# Shaping a minibinder against the thioesterase PaaI

Target, the hydroxyphenylacetyl-CoA thioesterase PaaI from Actinomycetes (possibly one domain of it): MSEPPALEIARRCVATMWAADRASVAMGMRLVAVGVGRAEVAMVVTETMVNGWGRCHGGYLASLADTAFAAACNTYDEVTVAAGFDISFVVACVVGDELTARATERVRRGRTGIYDVRITRTDGDGGDEVVAEMRGRSHSLGQPILEGG

Starting binder, 81 residues: NDDWVRITEEDEEEILRKRVKNGWSLLDLLRFVFGGEVEVDEDMSEEEMKELMKKLIEKYPFLKDYVYKRFEKYKEEKKKR

Backbone model:
Amino acid sequence: MSEPPALEIARRCVATMWAADRASVAMGMRLVAVGVGRAEVAMVVTETMVNGWGRCHGGYLASLADTAFAAACNTYDEVTVAAGFDISFVVACVVGDELTARATERVRRGRTGIYDVRITRTDGDGGDEVVAEMRGRSHSLGQPILEGG
Amino acid sequence: NDDWVRITEEDEEEILRKRVKNGWSLLDLLRFVFGGEVEVDEDMSEEEMKELMKKLIEKYPFLKDYVYKRFEKYKEEKKKR
Repeated sequence: MSEPPALEIARRCVATMWAADRASVAMGMRLVAVGVGRAEVAMVVTETMVNGWGRCHGGYLASLADTAFAAACNTYDEVTVAAGFDISFVVACVVGDELTARATERVRRGRTGIYDVRITRTDGDGGDEVVAEMRGRSHSLGQPILEGG
Repeated sequence: NDDWVRITEEDEEEILRKRVKNGWSLLDLLRFVFGGEVEVDEDMSEEEMKELMKKLIEKYPFLKDYVYKRFEKYKEEKKKR
């Protein structure tokens, strides 16, 4: 085998979840990378996401962070849902901004997980600027994600 | 020391197989594979759509019959307007 079993399970679980995710498609989100307890999701800010001052509504940033969080916490063969999250907005976003959300597990104990998500925007120098930070709390339901389990 | 793995063509194929089984539209499949490169929407010309369909089938040959079936359905539904 060319990769660890845990990573194979994570990739299959996220693929299963992502295949059924209509909300991410509706918002133009793209799954970029996966790891055990980790996921990276990308989105471009569109004209339909901005308010009357041309700034991306916080709800769209929260949706992007939540999507990365959902992928990260579903990298174990256990259906897992959000129990809640808190998000802080650091920099306003505008149409055309290329955003990346990176979710990372901090703690996983029993049925509960804690994940941090950082959203960055690609700047004109090829670097990344932090746009938002979110901490999510997950709750595992005890059902397998993969068939044949 | 980074244990992130970028999504591969094998990952894309697994997702596509599940979406085909669940009846996803041609536009949704094209957006999934090509949405990062080109704008895919209902205003796309038939010629542009056929070009993307050919690329999709070349990359994932198992999609051939499904893609053509969904393309005929898409064309029929647009004519009802």

The site has two neighboring parts. On the target's strands, Leu31, Val32, Ala33, Val34 and their surroundings meet the binder's N-terminal loop, with Val5 and Ile7 making backbone hydrogen bonds. A helical stretch of the target, including Arg11, Ala15, Trp18, Ala19, Arg22 and Val25, faces the binder's helix 1, the following loop and helix 2.

All structures and binding effects here are model predictions, and experiments could show something different. Each variant is compared with the working design, the best so far, and its mutations are kept only if it ranks higher. Mutations always refer to the binder.

## The N-terminus, helix 1 and helix 4

Binder Asp2 grazes target Arg102, and Asp11 forms a salt bridge with target Arg11. What happens when D2Y and D11E are made together?

Prediction: The variant ranks far lower, and the model cannot place it reliably on the target. Glutamate keeps the charge but is longer, which might upset the salt bridge. The tyrosine could also be responsible.

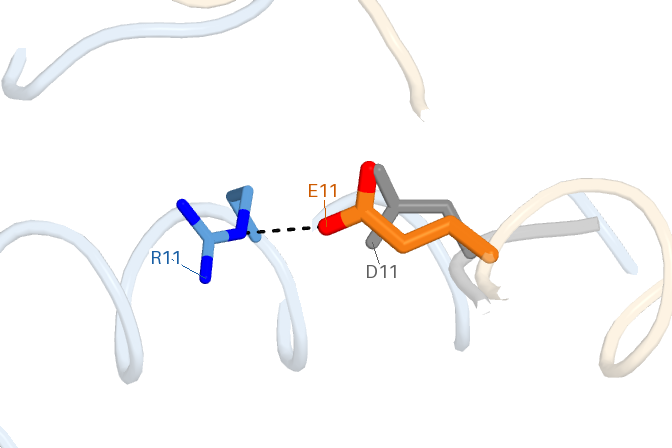
D11E beside target Arg11, with the old side chain gray, the new one orange and target residues blue. Dashes in these pictures mark polar contacts in a single prediction; the discussion ignores those that don't recur across predictions.

Binder Leu63, in helix 4, has no lasting contact with the target. What does L63A do?

Prediction: The ranking hardly moves. Alanine makes no steady contact either, so the interface seems indifferent to the lost bulk.

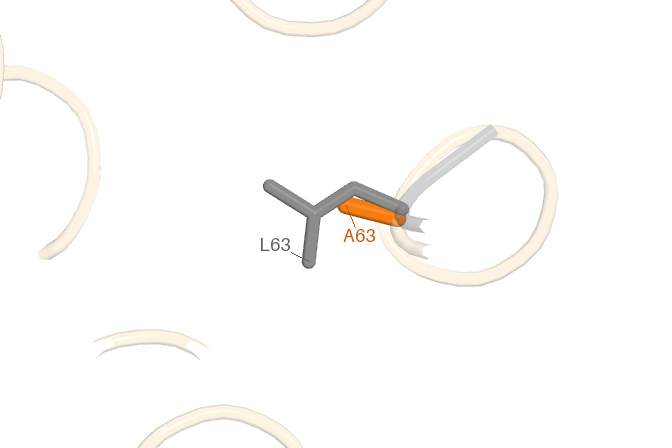
L63A, with no target residue close enough to be drawn.

## The C-terminal end of helix 1

Binder Arg19 lies against target Ala19 and hydrogen-bonds to the backbone of target Trp18 and Ala19. How does R19F fare?

Prediction: It is predicted to bind worse. Phenylalanine still meets Ala19 but cannot make those hydrogen bonds. Binder Glu14, Ile15 and Lys18 each lose a contact, while Trp4, Asp11 and Trp24 gain some, suggesting that the rigid ring shifts how helix 1 sits.

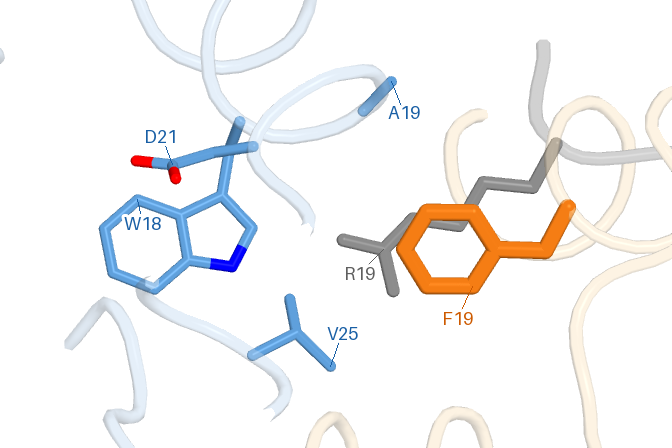
R19F with target Trp18, Ala19, Asp21 and Val25.

R19M replaces the same arginine, and N22R replaces an asparagine that only brushes target Arg22. What does the pair do?

Prediction: The modelled interaction gets stronger, and this becomes the working design. Met19 keeps the contact with target Ala19, while binder Arg22 rests on target Ala20 and hydrogen-bonds through its backbone to target Arg22. Binder Trp24 gains contacts with target Ala19 and Asp21, including a hydrogen bond to the Ala19 backbone. Flexible methionine may let the tryptophan settle in, though neither mutation can be credited alone.

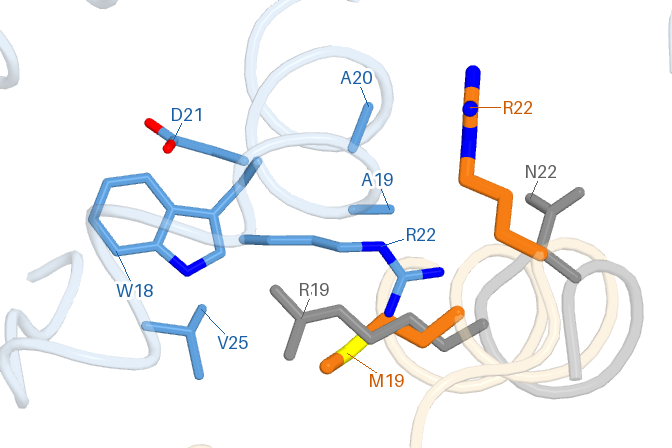
R19M and N22R with target Trp18, Ala19, Ala20, Asp21, Arg22 and Val25.

## The N-terminal loop and the helices beyond it

Binder Asp3 skims target Leu7, Val34, Gly35 and Val36. What comes of removing its side chain with D3G?

Prediction: D3G is computed to be favorable and joins the working design. Glycine keeps those faint contacts and adds an equally faint one with target Arg38. That explains little, but its backbone freedom may help the loop lie along the strands.

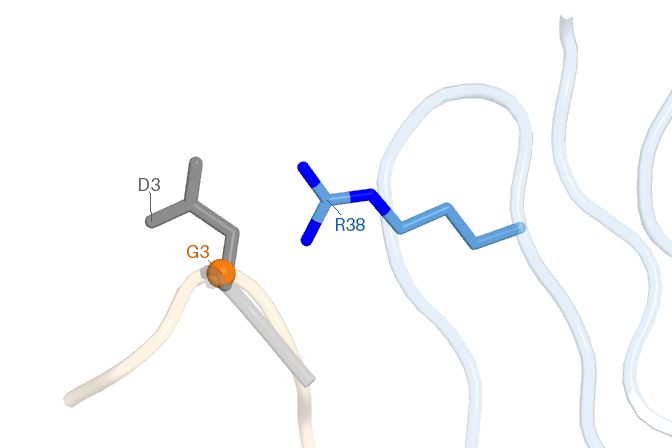
D3G beside target Arg38.

Binder Lys73 sits in helix 4 without steady target contact. How does K73V compare?

Prediction: The two rank about equally. Valine also stays clear of the target, which probably explains why losing the charge matters little.

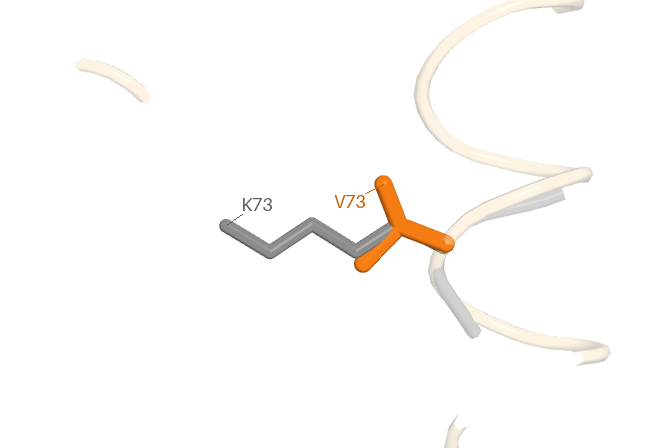
K73V, with no target residue near enough to show.

Binder Arg22 rests on target Ala20 and makes a backbone hydrogen bond to target Arg22. What is the effect of R22L?

Prediction: Predicted binding is essentially unchanged. Leucine preserves both interactions, suggesting that the hydrocarbon part of arginine does the useful work and its positive charge is dispensable.

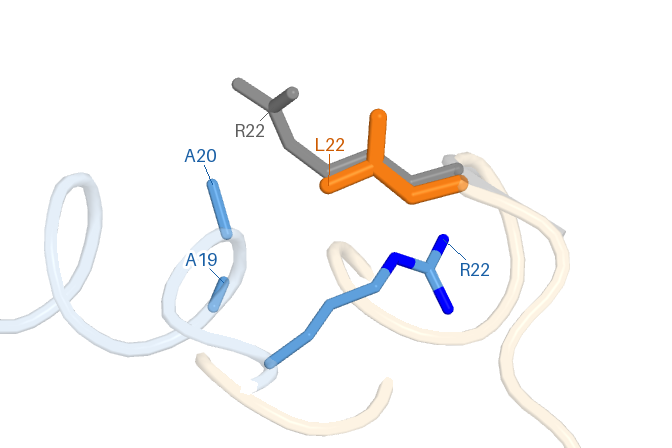
R22L with target Ala19, Ala20 and Arg22.

Binder Ile7 nestles against target Leu31 and Val32, pairing its backbone with that of Val32. What about I7M?

Prediction: It ranks level with the working design. Methionine covers the same residues and keeps the hydrogen bond, so this spot appears to accept either hydrophobic shape.

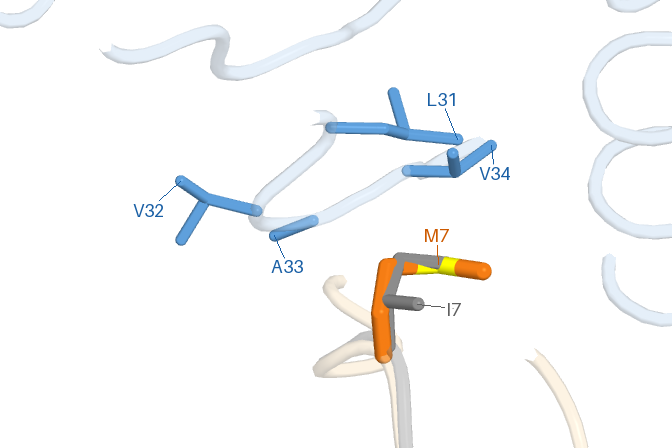
I7M with target Leu31, Val32, Ala33 and Val34.

## Facing the target's helical patch

Binder Ile15 sits against target Ala15 and Ala19. What follows from shortening it with I15V?

Prediction: The mutation is expected to hurt. Valine reaches both alanines, and binder Glu14 even gains a contact with Ala15. The contacts show no loss, but one carbon fewer probably fills the space over these small residues less snugly.

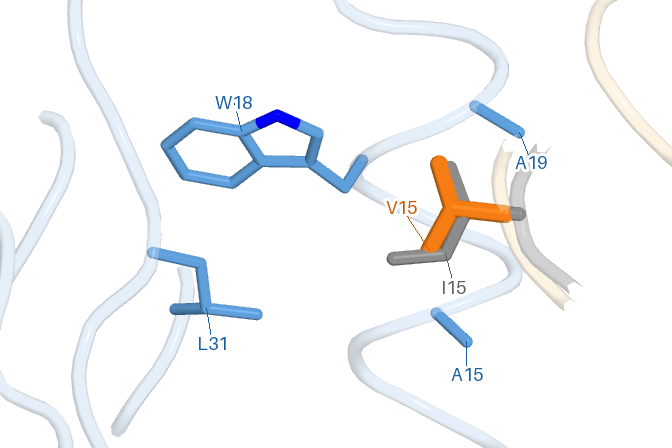
I15V with target Ala15, Trp18, Ala19 and Leu31.

Binder Phe32, in helix 2, leans on target Trp18. How does F32I turn out?

Prediction: The modelled interaction gets much weaker. Isoleucine still touches Trp18 and adds target Val25, and binder Ile15 now reaches Trp18 too. Extra contacts evidently do not ensure a better fit. The flat ring may suit the tryptophan, or support the binder's own core, in a way a branched chain cannot.

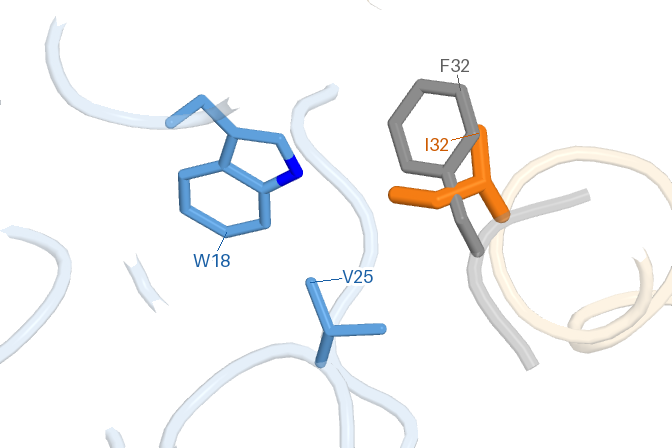
F32I with target Trp18 and Val25.

In the working design, binder Glu14 forms a salt bridge with target Arg11. Where does E14Y leave it?

Prediction: The ranking stays about where it was. Tyrosine trades the bridge for contact with target Arg12 and Ala15. Binder Val5 picks up target Arg11, while binder Glu39 loses target Thr46. Gains and losses may cancel, and this particular bridge looks replaceable.

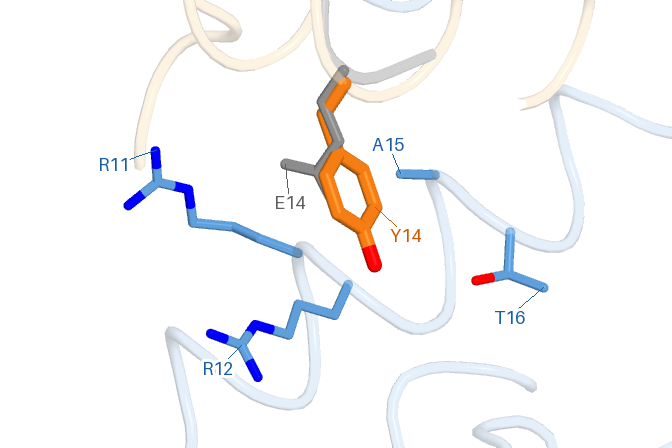
E14Y with target Arg11, Arg12, Ala15 and Thr16.

Binder Lys18 stretches across target Thr16 and Ala19. What does K18T change?

Prediction: This variant ranks lower. Threonine reaches only Ala19, and binder Arg22 loses its contact with target Ala20. Lysine's long hydrocarbon stem probably covers surface that a short side chain leaves open.

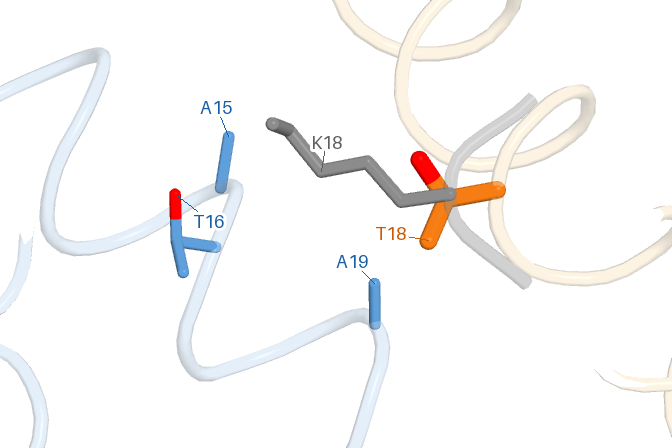
K18T with target Ala15, Thr16 and Ala19.

Binder Arg22 has its side chain on target Ala20 and its backbone bonded to target Arg22. What if R22E reverses its charge?

Prediction: The swap is computed to be unfavorable. The backbone hydrogen bond survives, but the Ala20 contact disappears. Since neutral leucine keeps that contact and holds its rank, lost nonpolar packing is a likelier cause than lost positive charge.

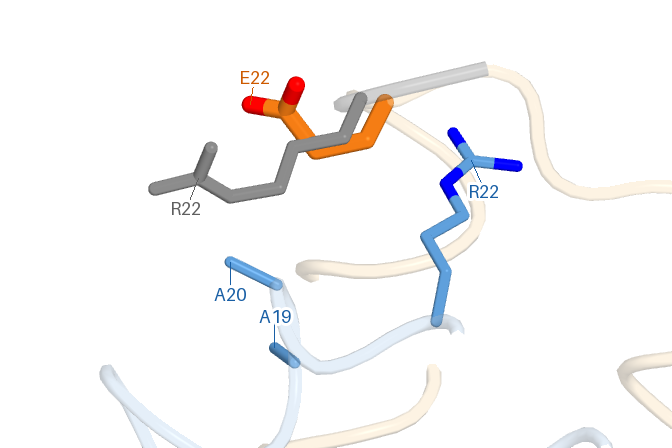
R22E with target Ala19, Ala20 and Arg22.

## Loops and helices across the interface

Binder Gly3 lightly touches the target around Val34. Binder Trp24 spans target Ala19, Ala20, Asp21, Arg22 and Val25 and hydrogen-bonds to the Ala19 backbone. How do G3D and W24F do together?

Prediction: The pair is predicted to bind worse. Phenylalanine lacks the ring NH and loses both the hydrogen bond and the Asp21 contact. Among other shifts, binder Asp2 exchanges a backbone hydrogen bond to target Arg38 for a salt bridge, and Trp4 loses target Arg102. Because G3D undoes a favorable mutation, the drop cannot be pinned on W24F.

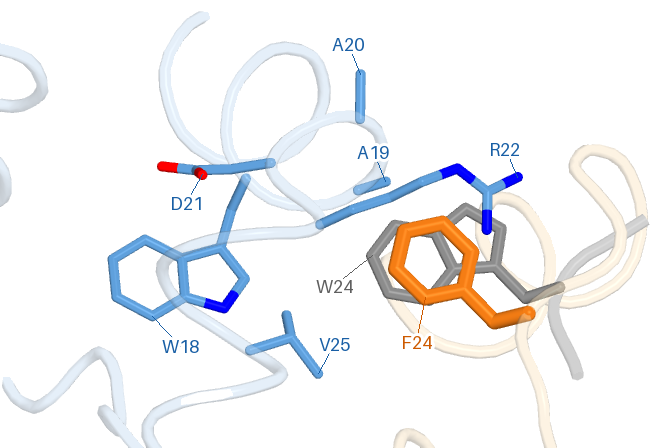
W24F with target Trp18, Ala19, Ala20, Asp21, Arg22 and Val25.

Binder Asp11 lies against target Arg11 and forms a salt bridge with it. What is the result of D11S?

Prediction: It ranks far lower, with no dependable bound arrangement emerging. Serine is short and uncharged, so it cannot supply the bridge. Together with the earlier variant containing D11E, this suggests an anchor that needs aspartate's charge and perhaps its exact length.

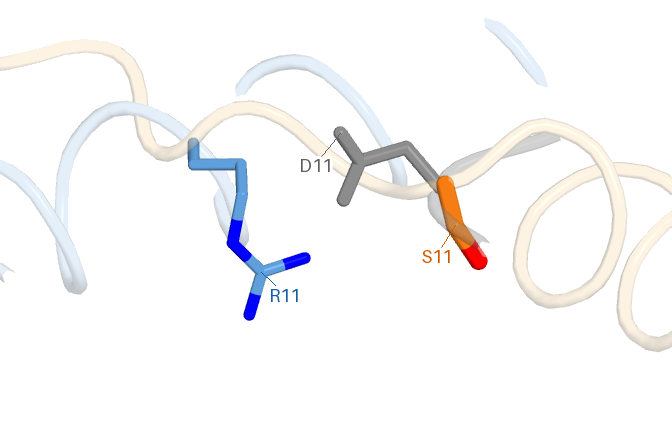
D11S beside target Arg11, with the variant laid onto the earlier design's pose.

Binder Phe32 contacts target Trp18. How does the flexible side chain of F32M compare?

Prediction: Modelled binding weakens, though less than with isoleucine. Methionine keeps the Trp18 contact, and binder Ile15 again gains one there. It may adapt to the space better than isoleucine, but both results point to a preference for the aromatic ring.

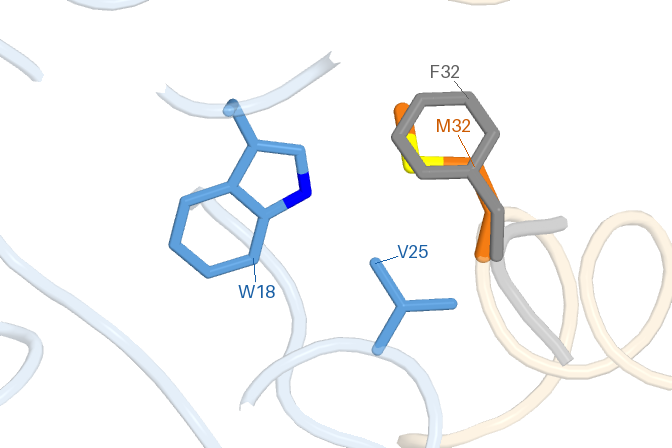
F32M with target Trp18 and Val25.

Binder Arg6 makes only glancing contact with target Val32 and Ala33. What does R6W bring?

Prediction: R6W is expected to hurt binding. Tryptophan does settle against Ala33, so the contacts leave the decline unexplained. Its bulk may be awkward for the loop.

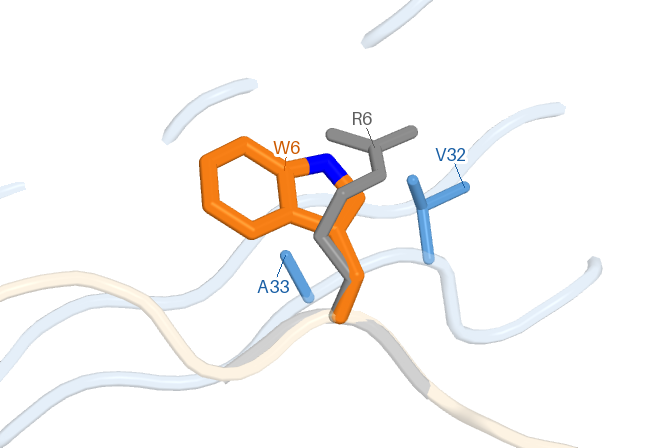
R6W with target Val32 and Ala33.

And what about R6Y, at the same arginine beside target Val32 and Ala33?

Prediction: There is no clear change in rank. Tyrosine also meets Ala33, and binder Val5 gains a contact with target Arg11. The smaller ring seems easier to accommodate than tryptophan, yet it offers no advantage over arginine.

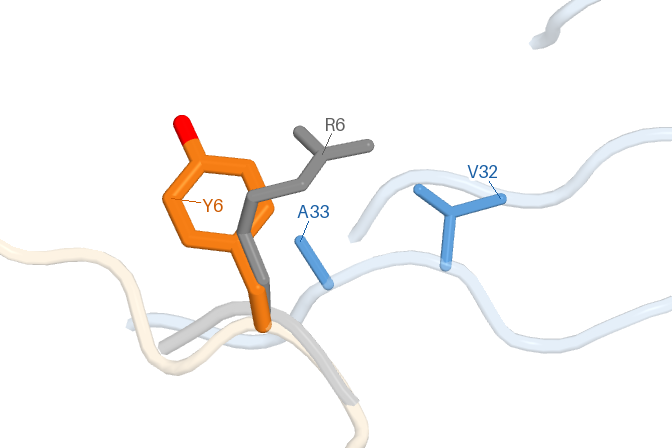
R6Y with target Val32 and Ala33.

Binder Gly35, in the loop after helix 2, just grazes target Gly28. What does adding a methyl group with G35A do?

Prediction: The variant ranks higher and becomes the working design. Alanine sits against target Arg30, probably filling a small gap at the edge of the strand. It may also steady the loop.

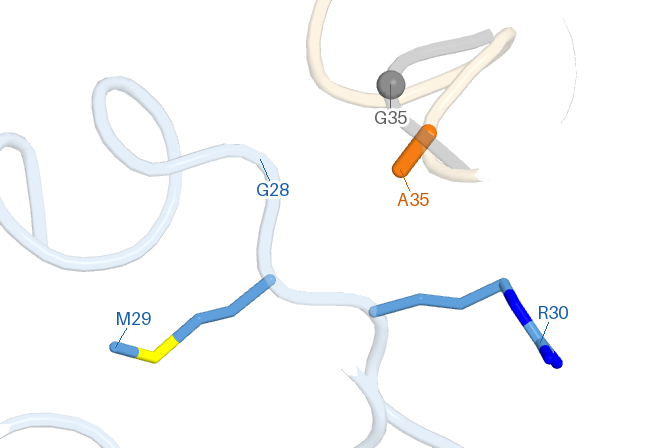
G35A with target Gly28, Met29 and Arg30.

## The whole interface

The best design overall carries D3G, R19M, N22R and G35A, and it is predicted to bind far better than the start, with a confidently modelled interface.

Final binder: NDGWVRITEEDEEEILRKMVKRGWSLLDLLRFVFAGEVEVDEDMSEEEMKELMKKLIEKYPFLKDYVYKRFEKYKEEKKKR

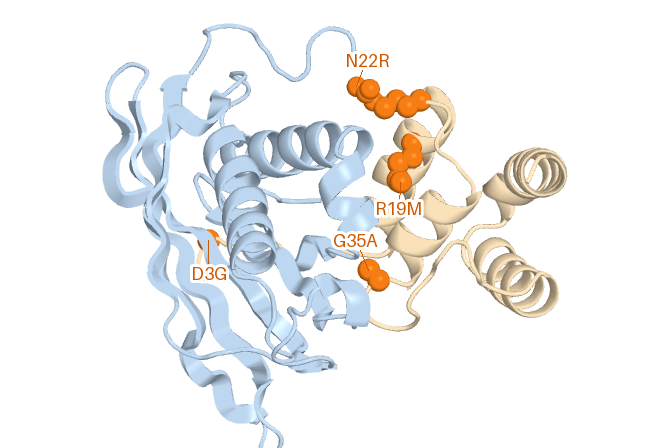
The final complex, with the target pale blue, the binder pale orange and side chains that differ from the start as orange spheres.

Along the target's strands, the predictions favor a loop with glycine at binder position 3 and a hydrophobic residue at 7, where isoleucine and methionine both serve. Binder Trp4 spreads over target Ala33, Val34, Arg38, Ala39, Glu40 and Arg102, though it is never varied, and the backbones of Val5 and Ile7 pair with the strand. At binder position 35, alanine is favored over glycine beside target Arg30.

On the helical patch, the predictions depend most on binder Asp11 opposite target Arg11 and binder Phe32 against target Trp18. The target's alanine-rich surface favors side chains with enough nonpolar reach: Ile15, Lys18 and arginine or leucine at 22. Met19 is favored in combination with binder Arg22, alongside a Trp24 that hydrogen-bonds to the target's backbone.

The predictions argue against removing the charge at binder position 11, shortening 15 or 18, replacing the ring at 32 with an aliphatic chain, and placing tryptophan at 6, phenylalanine at 19 or glutamate at 22. Positions 14, 63 and 73 accept the mutations tried with little computed effect.